User: The target is a DEAD/DEAH box helicase from Bacilli, possibly a single domain of it.

Target sequence: MQLERELEQFLGFSNFRVGQREVVAHVLDGNDCFAMLPTGTGKTVCYQLSGYLLEGVVLIVSPLLSLMQDQVERMRANGEKRVIALNSFLSLEEKQCALADLSRYKFIFISPEMLGNRKIRMAIQRLTIGLFVVDEAHCISQWGHDFRPDYLELGAVREELGSPTTLVLTATATKKSTSRH

Starting minibinder: MKKSDVKSIDGEAPIFANPKNGKKLFKVIEKFEKEYQKIKEEDNDPDKIIKAWEKAVEEVNKE

Predicted structure:
């Protein structure tokens, strides 16, 4: 009940969609969570609401640059200006400007490639990370070798960041609830 | 990591929660993905997904 009030207050939705409430509740209890949610169920609610209810920055690792940009634009359009994407689309000047004041952001999206950059990791390490998110994990496993960070490397990065509560999100592979017969 | 942390997956999102255990979490996910990739799309049965997760947890815990 109380989470539904927070959902409406921060994100404007009256009700959770399937799986969202359970994920948020586990994250708020300090549990690391791996969640497979149906495509289109609004997985972003899981880390957005959790982020607003936790202290610190939400760091979201996302392998798909176009989706990352879409998310930042949607969040800004909805009134959240404390959001940035750290990826190869940033010019050197934009990156330097962002890194100079990362503490201003509540949500930081970062590509796996950019997360491999030591200078960027050092800047992030100075932040209080309230939630570490690995989004689109199914894309990591399906998209081959070019965009596939090693899970052990992600584990090591998490430890460098102080072992924050961690949420791994992926889409389910199928919608077989309807009979095939 | 405990099998009892598995939530309902009645044709909807399976949710796996784990107490803070960063190295074990990613190791479990890595092993789970190997088992999950063996499940054919047409056989994406929630019970098979739960068993794949349970197998991964057992392998990581080594008892």
């Amino acid at each position: 009940m109380q989470l539904e009030r927070e959902l409406e207050q921060f994100l404007g939705f009256s009700n959770f969609r399937v799986g969202q409430r359970e994920v948020v509740a586990h994250v708020l209890d300090g549990n690391d969570c791996f969640a497979m949610l149906p495509t289109g169920t609004g997985k972003t609610v899981c880390y957005q609401l959790s982020g607003y209810l936790l202290e610190g920055v939400v760091l979201i690792v996302s392998p798909l640059l176009s989706l990352m940009q879409d998310q930042v634009e949607r969040m800004r359009a909805n009134g959240e200006k404390r959001v940035i994407a750290l990826n190869s689309f940033l010019s050197l000047e934009e990156k330097q400007c962002a890194l100079a004041d990362l503490s201003r952001y509540k949500f930081i999206f970062i590509s796996p490639e950019m997360l491999g950059n030591r200078k960027i990791r050092m800047a992030i390490q100075r932040l209080t990370i309230g939630l570490f998110v690995v989004d689109e994990a199914h894309c990591i496993s399906q998209w081959g070798h070019d965009f596939r960070p090693d899970y052990l490397e992600l584990g090591a990065v998490r430890e460098e960041l102080g072992s924050p509560t961690t949420l791994v999100l992926t889409a389910t592979a199928t919608k077989k609830s309807t009979s095939r017969h | 990591m405990k099998k009892s942390d598995v939530k309902s997956i009645d044709g909807e999102a399976p949710i796996f929660a784990n107490p803070k255990n960063g190295k074990k979490l990613f190791k479990v996910i890595e092993k789970f993905e190997k088992e999950y990739q063996k499940i054919k799309e047409e056989d994406n049965d929630p019970d098979k997904i739960i068993k794949a997760w349970e197998k991964a947890v057992e392998e990581v815990n080594k008892e």

Reply: All structures and binding outcomes here come from computation rather than measurement.

User: With the starting minibinder as the working design, what does A17N/G22Q do?

Reply: Computed binding goes down sharply. Binder A17 rested against target H26, and G22, in a loop, grazed target D32 and R158. The mutant cannot be placed reliably, so its contacts are unknown. Either a polar strand residue or the loss of a flexible glycine could be responsible.

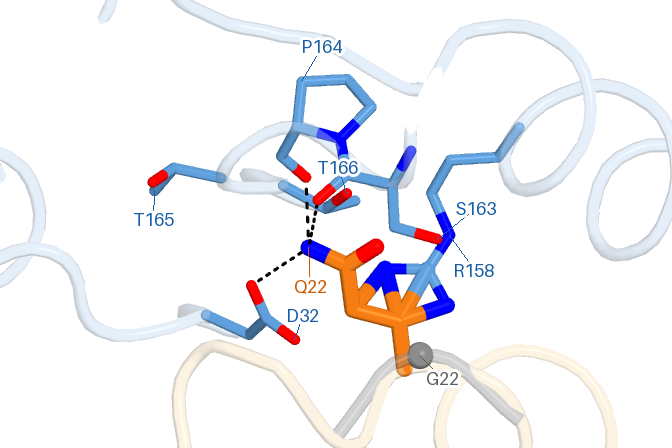
G22Q near target D32, R158 and S163 to T166, with the old side chain gray, the new one orange and target residues blue. Throughout, dashed lines are the polar contacts of just the one model drawn; the text follows the consensus of the predictions, so the two can differ.

User: What about N18M/N44G?

Reply: Predicted binding is essentially unchanged. Binder loop position 18 keeps its backbone hydrogen bond to target D32, which needs no particular side chain. Position 44 gives up only fleeting contact with target A173 and K176. The working design stays.

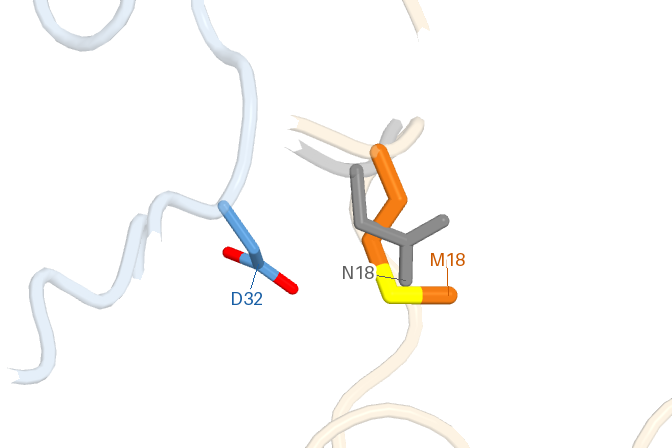
N18M beside target D32.

User: And I29V/E33A, in the binder's first helix?

Reply: Computed binding goes down. I29 lay against target F34, Y151 and V168, whereas the shorter valine makes only glancing contacts. E33 hydrogen-bonded to target Y151, while alanine meets target I140 and F147 in a shifted pose. Either shortening may loosen the helix's fit.

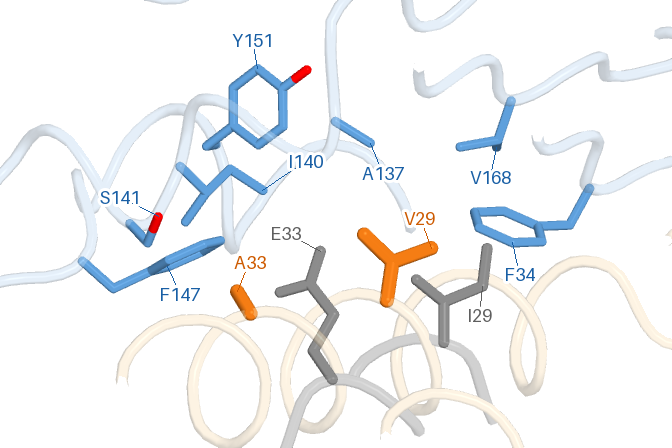
I29V/E33A with target F34, I140, F147, Y151 and V168.

User: How does K7Q/D43S fare?

Reply: It is predicted to be tolerated, without a gain, so it is not kept. In the binder's first strand, K7 leaned on target H26, and glutamine hydrogen-bonds to it instead. Loop position 43 has no lasting target contact with either residue.

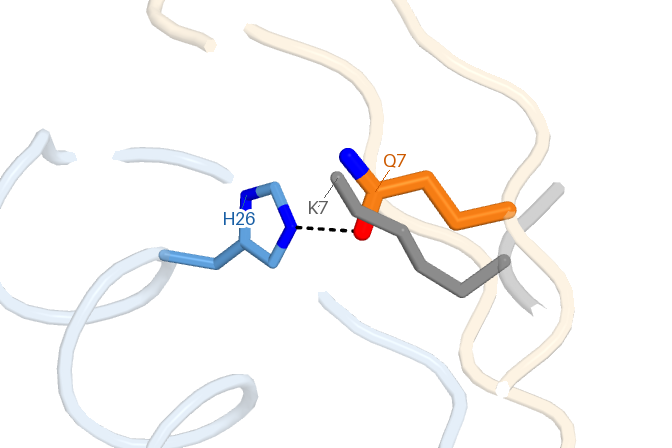
K7Q next to target H26.

User: What happens with A13G/I15K/K20F?

Reply: Predicted binding is reduced. In the binder's second strand, A13 touched target L37, and I15 nestled against target G19, E22 and V23. The pose shifts, leaving G13 skimming target V18, K15 on M36 and loop residue F20 on D32 and C33. The strand also loses its backbone hydrogen bonds to target F34 and M36, a plausible cause, though no single mutation can be blamed.

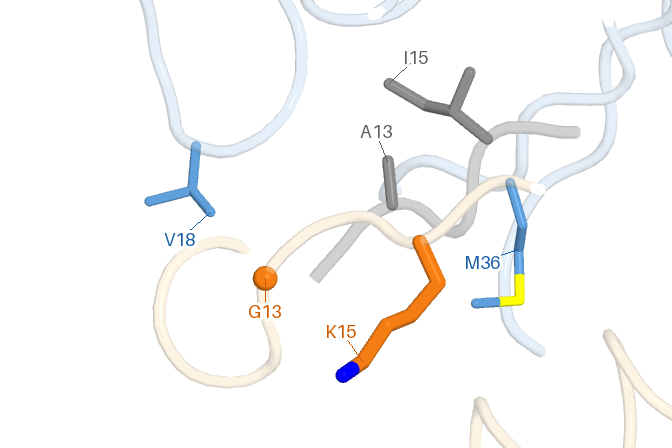
I15K and A13G with target V18 and M36, the old binder overlaid on the new pose.

User: And I15K/E33S?

Reply: This pair is predicted to be damaging. It replaces both the isoleucine beside target V23 and the glutamate bonded to target Y151. No dependable pose emerges, so what the lysine and serine do is uncertain.

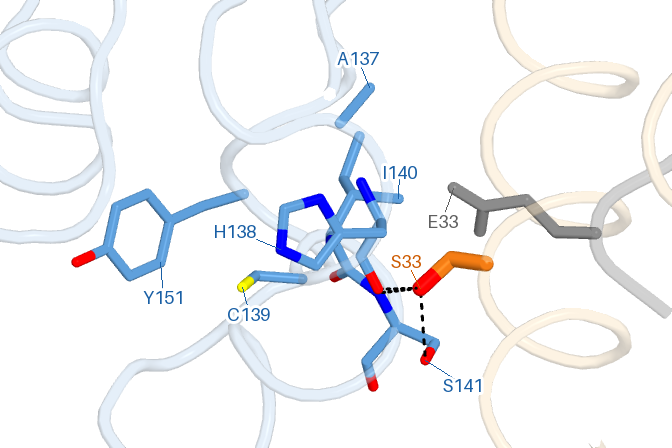
E33S near target A137 to S141 and Y151.

User: What does P14G/N18L do?

Reply: Computed binding goes up, and this mutant becomes the working design. Binder positions 14 and 18 keep their backbone hydrogen bonds to target M36 and D32, although the proline's side-chain contact with M36 disappears. Elsewhere, binder F26 trades target Y151 for I140, K7 reaches target E22, and the G22 backbone bonds to target R158. Glycine may let the strand settle differently, but its effect cannot be separated from the leucine's.

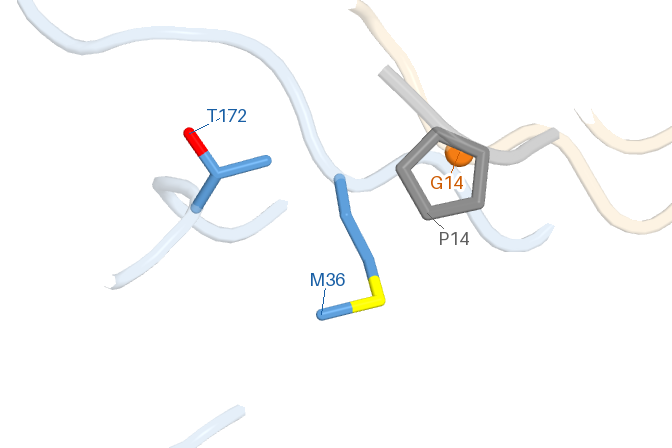
P14G beside target M36 and T172.

User: From there, what about I15A/E30D/D43E?

Reply: Predicted binding is reduced. Alanine only brushes target V23, F34 and A35, where isoleucine had a snug seat. Binder position 30 swaps contact with target I140 for hydrogen bonds to S141, and position 43 stays clear of the target. Binder F26 also leaves target R158, T166 and V168, so the new hydrogen bonds apparently do not repay the lost packing.

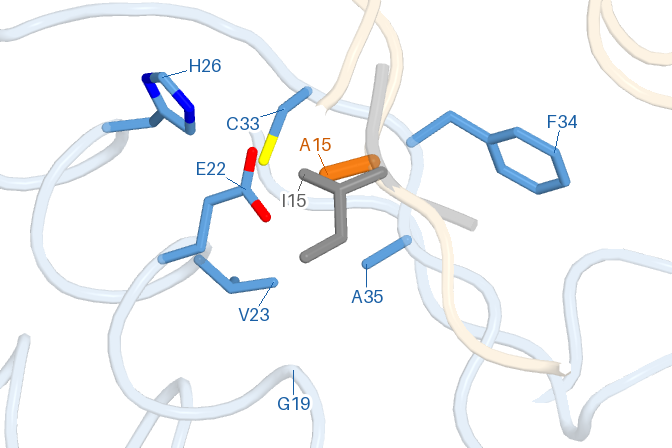
I15A among target G19, E22, V23, H26 and C33 to A35.

User: And I15A/F16L?

Reply: Computed binding drops steeply. A15 again touches the target only lightly. L16, like the phenylalanine before it, hydrogen-bonds through its backbone to target F34 and lies against it. Shrinking neighboring hydrophobic side chains probably leaves the strand poorly supported, though the contacts do not fully explain so large a fall.

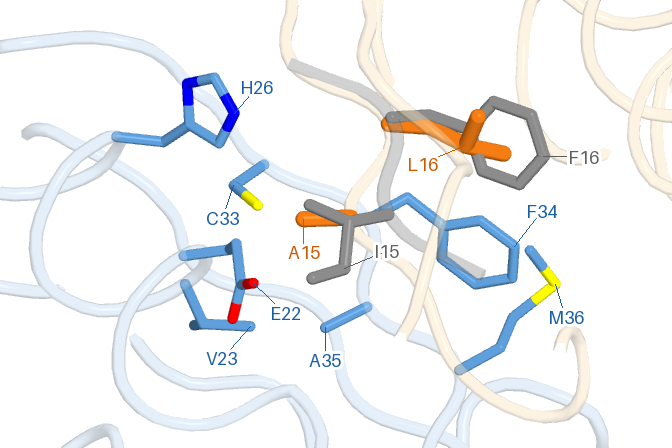
I15A/F16L with target E22, V23, H26 and C33 to M36.

User: How does K7R/E41D compare?

Reply: It is predicted to be damaging. Arginine keeps the lysine's contact with target E22 and adds a salt bridge, while binder helix position 41 remains away from the target. Binder F26 loses target I140, which may matter more than an extra charge pair.

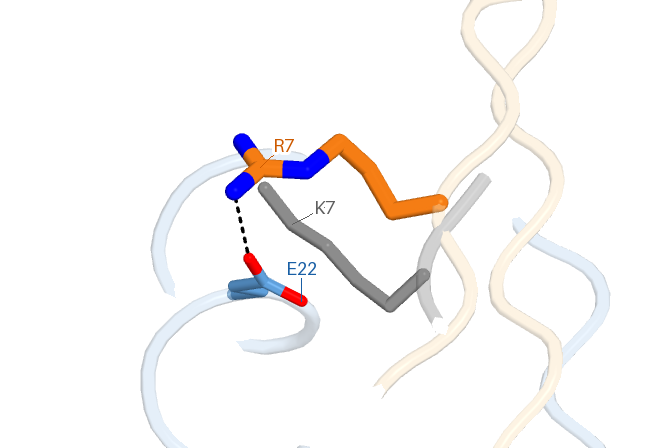
K7R with target E22, the old binder overlaid on the new pose.

User: What about F32Y/E42L/D43V?

Reply: Computed binding goes down. Tyrosine keeps the phenylalanine's contacts with target F34 and M36, position 42 still has no stable partner, and V43 picks up target T174. Binder K7 and F26 let go of target E22 and I140. A hydroxyl may suit this hydrophobic patch poorly, but that mutation is not isolated.

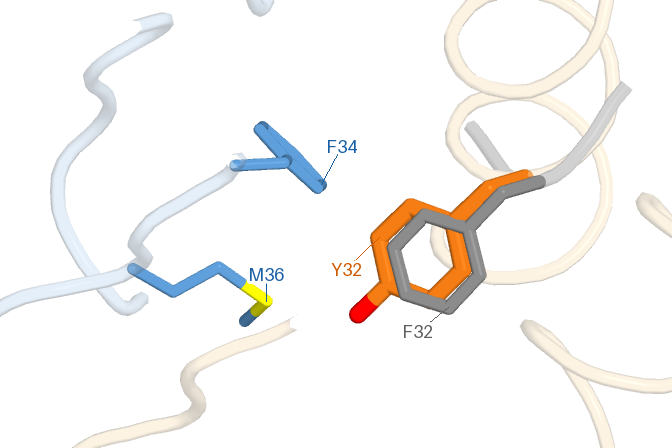
F32Y against target F34 and M36.

User: What is the result of A13G/I15K/K23F?

Reply: Predicted binding is greatly reduced. Lysine abandons the isoleucine's seat on target G19, E22 and V23 and merely skims F34 and A35. Binder positions 13 and 23 are marginal contacts before and after, while binder A17 loses target H26. A long, charged side chain seems a poor substitute for compact hydrophobic bulk at 15.

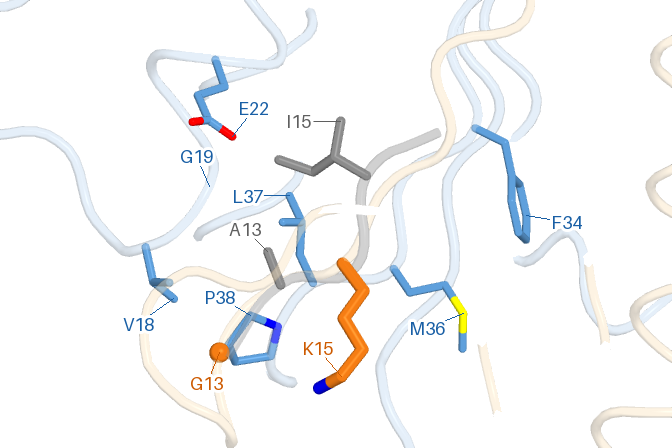
I15K and A13G with target V18, G19, E22, F34 and M36 to P38.

User: And L18Q/K40L?

Reply: Computed binding goes down. Q18 retains the backbone bond to target D32, but leucine at helix position 40 scarcely reaches target A173, which the lysine rested on. Binder F26 again loses target I140. The contacts do not settle which mutation is responsible.

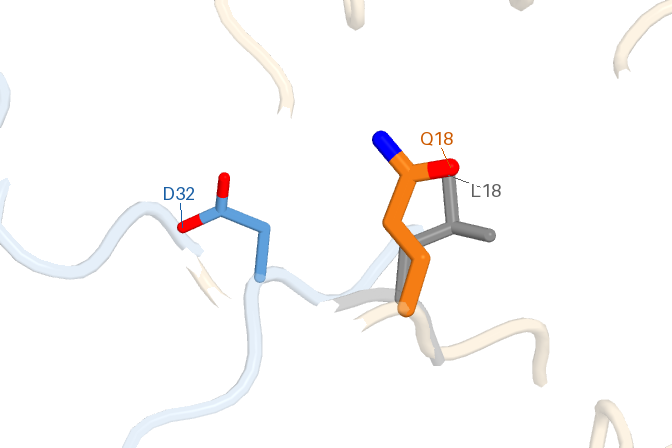
L18Q beside target D32.

User: What does I15K/L25N/Y36A do?

Reply: It is predicted to be damaging. K15 leaves the isoleucine's site for target C33. In the binder's first helix, L25 lay against target D32, R158 and T166, whereas asparagine just grazes D32, and alanine forfeits the hold Y36 had on target M36. Binder L18 gains contacts with target D32 to F34, apparently too little to offset the lost hydrophobic bulk.

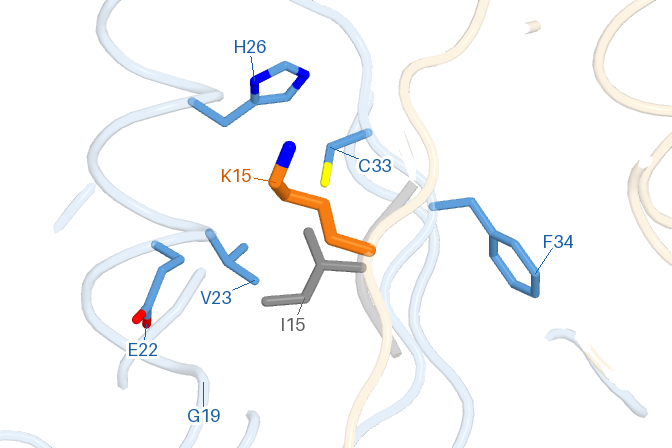
I15K with target G19, E22, V23, H26, C33 and F34.

User: How about G14F/Q37E/E54L?

Reply: This mutant is predicted to be advantageous and becomes the working design. F14 keeps the backbone bond to target M36 and adds side-chain contact with M36 and T172. E37 settles against target G144, where glutamine only brushed S141, and position 54, in the binder's second helix, stays off the target. The ring plausibly fills space that glycine left empty, though the credit cannot be divided among these mutations.

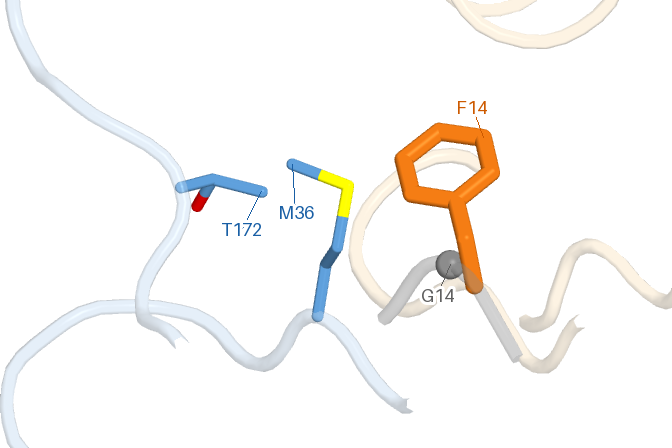
G14F with target M36 and T172.

User: Which design is best overall?

Reply: This latest one, which carries P14F/N18L/Q37E/E54L relative to the start. Its predicted binding is much improved, and its interface is modelled with confidence.

Final sequence: MKKSDVKSIDGEAFIFALPKNGKKLFKVIEKFEKEYEKIKEEDNDPDKIIKAWLKAVEEVNKE

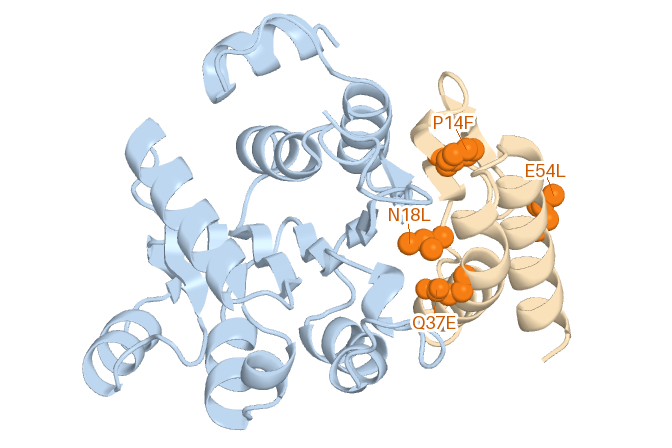
The whole final complex, with the target pale blue, the binder pale orange and side chains that differ from the start as orange spheres.

User: What does this target want from a binder?

Reply: The predictions favor a strand that pairs with the target's backbone, with binder positions 14, 16 and 18 bonding to target M36, F34 and D32. Hydrophobic side chains suit it: phenylalanine at 14 and 16, leucine at 18, and isoleucine at 15, beside target V23. Every mutant with alanine or lysine at 15 has lower computed binding, although each carries other mutations too.

They also favor a helix with bulky, largely nonpolar side chains. Binder I29 and F32 cover target F34, joined by W53 from the second helix, while Y36 covers target M36 and L25 lies along target R158. Binder F26 sits among target V134, I140, L154 and V168, and several mutants with reduced predicted binding disturb it from a distance. At the edge, binder E37 and K40 reach target G144 and A173.

The changes to avoid, on these predictions, are shrinking the hydrophobic side chains or making them polar, disrupting the strand pairing, altering A17 and G22 together, and accepting a new hydrogen bond or salt bridge at the cost of packing.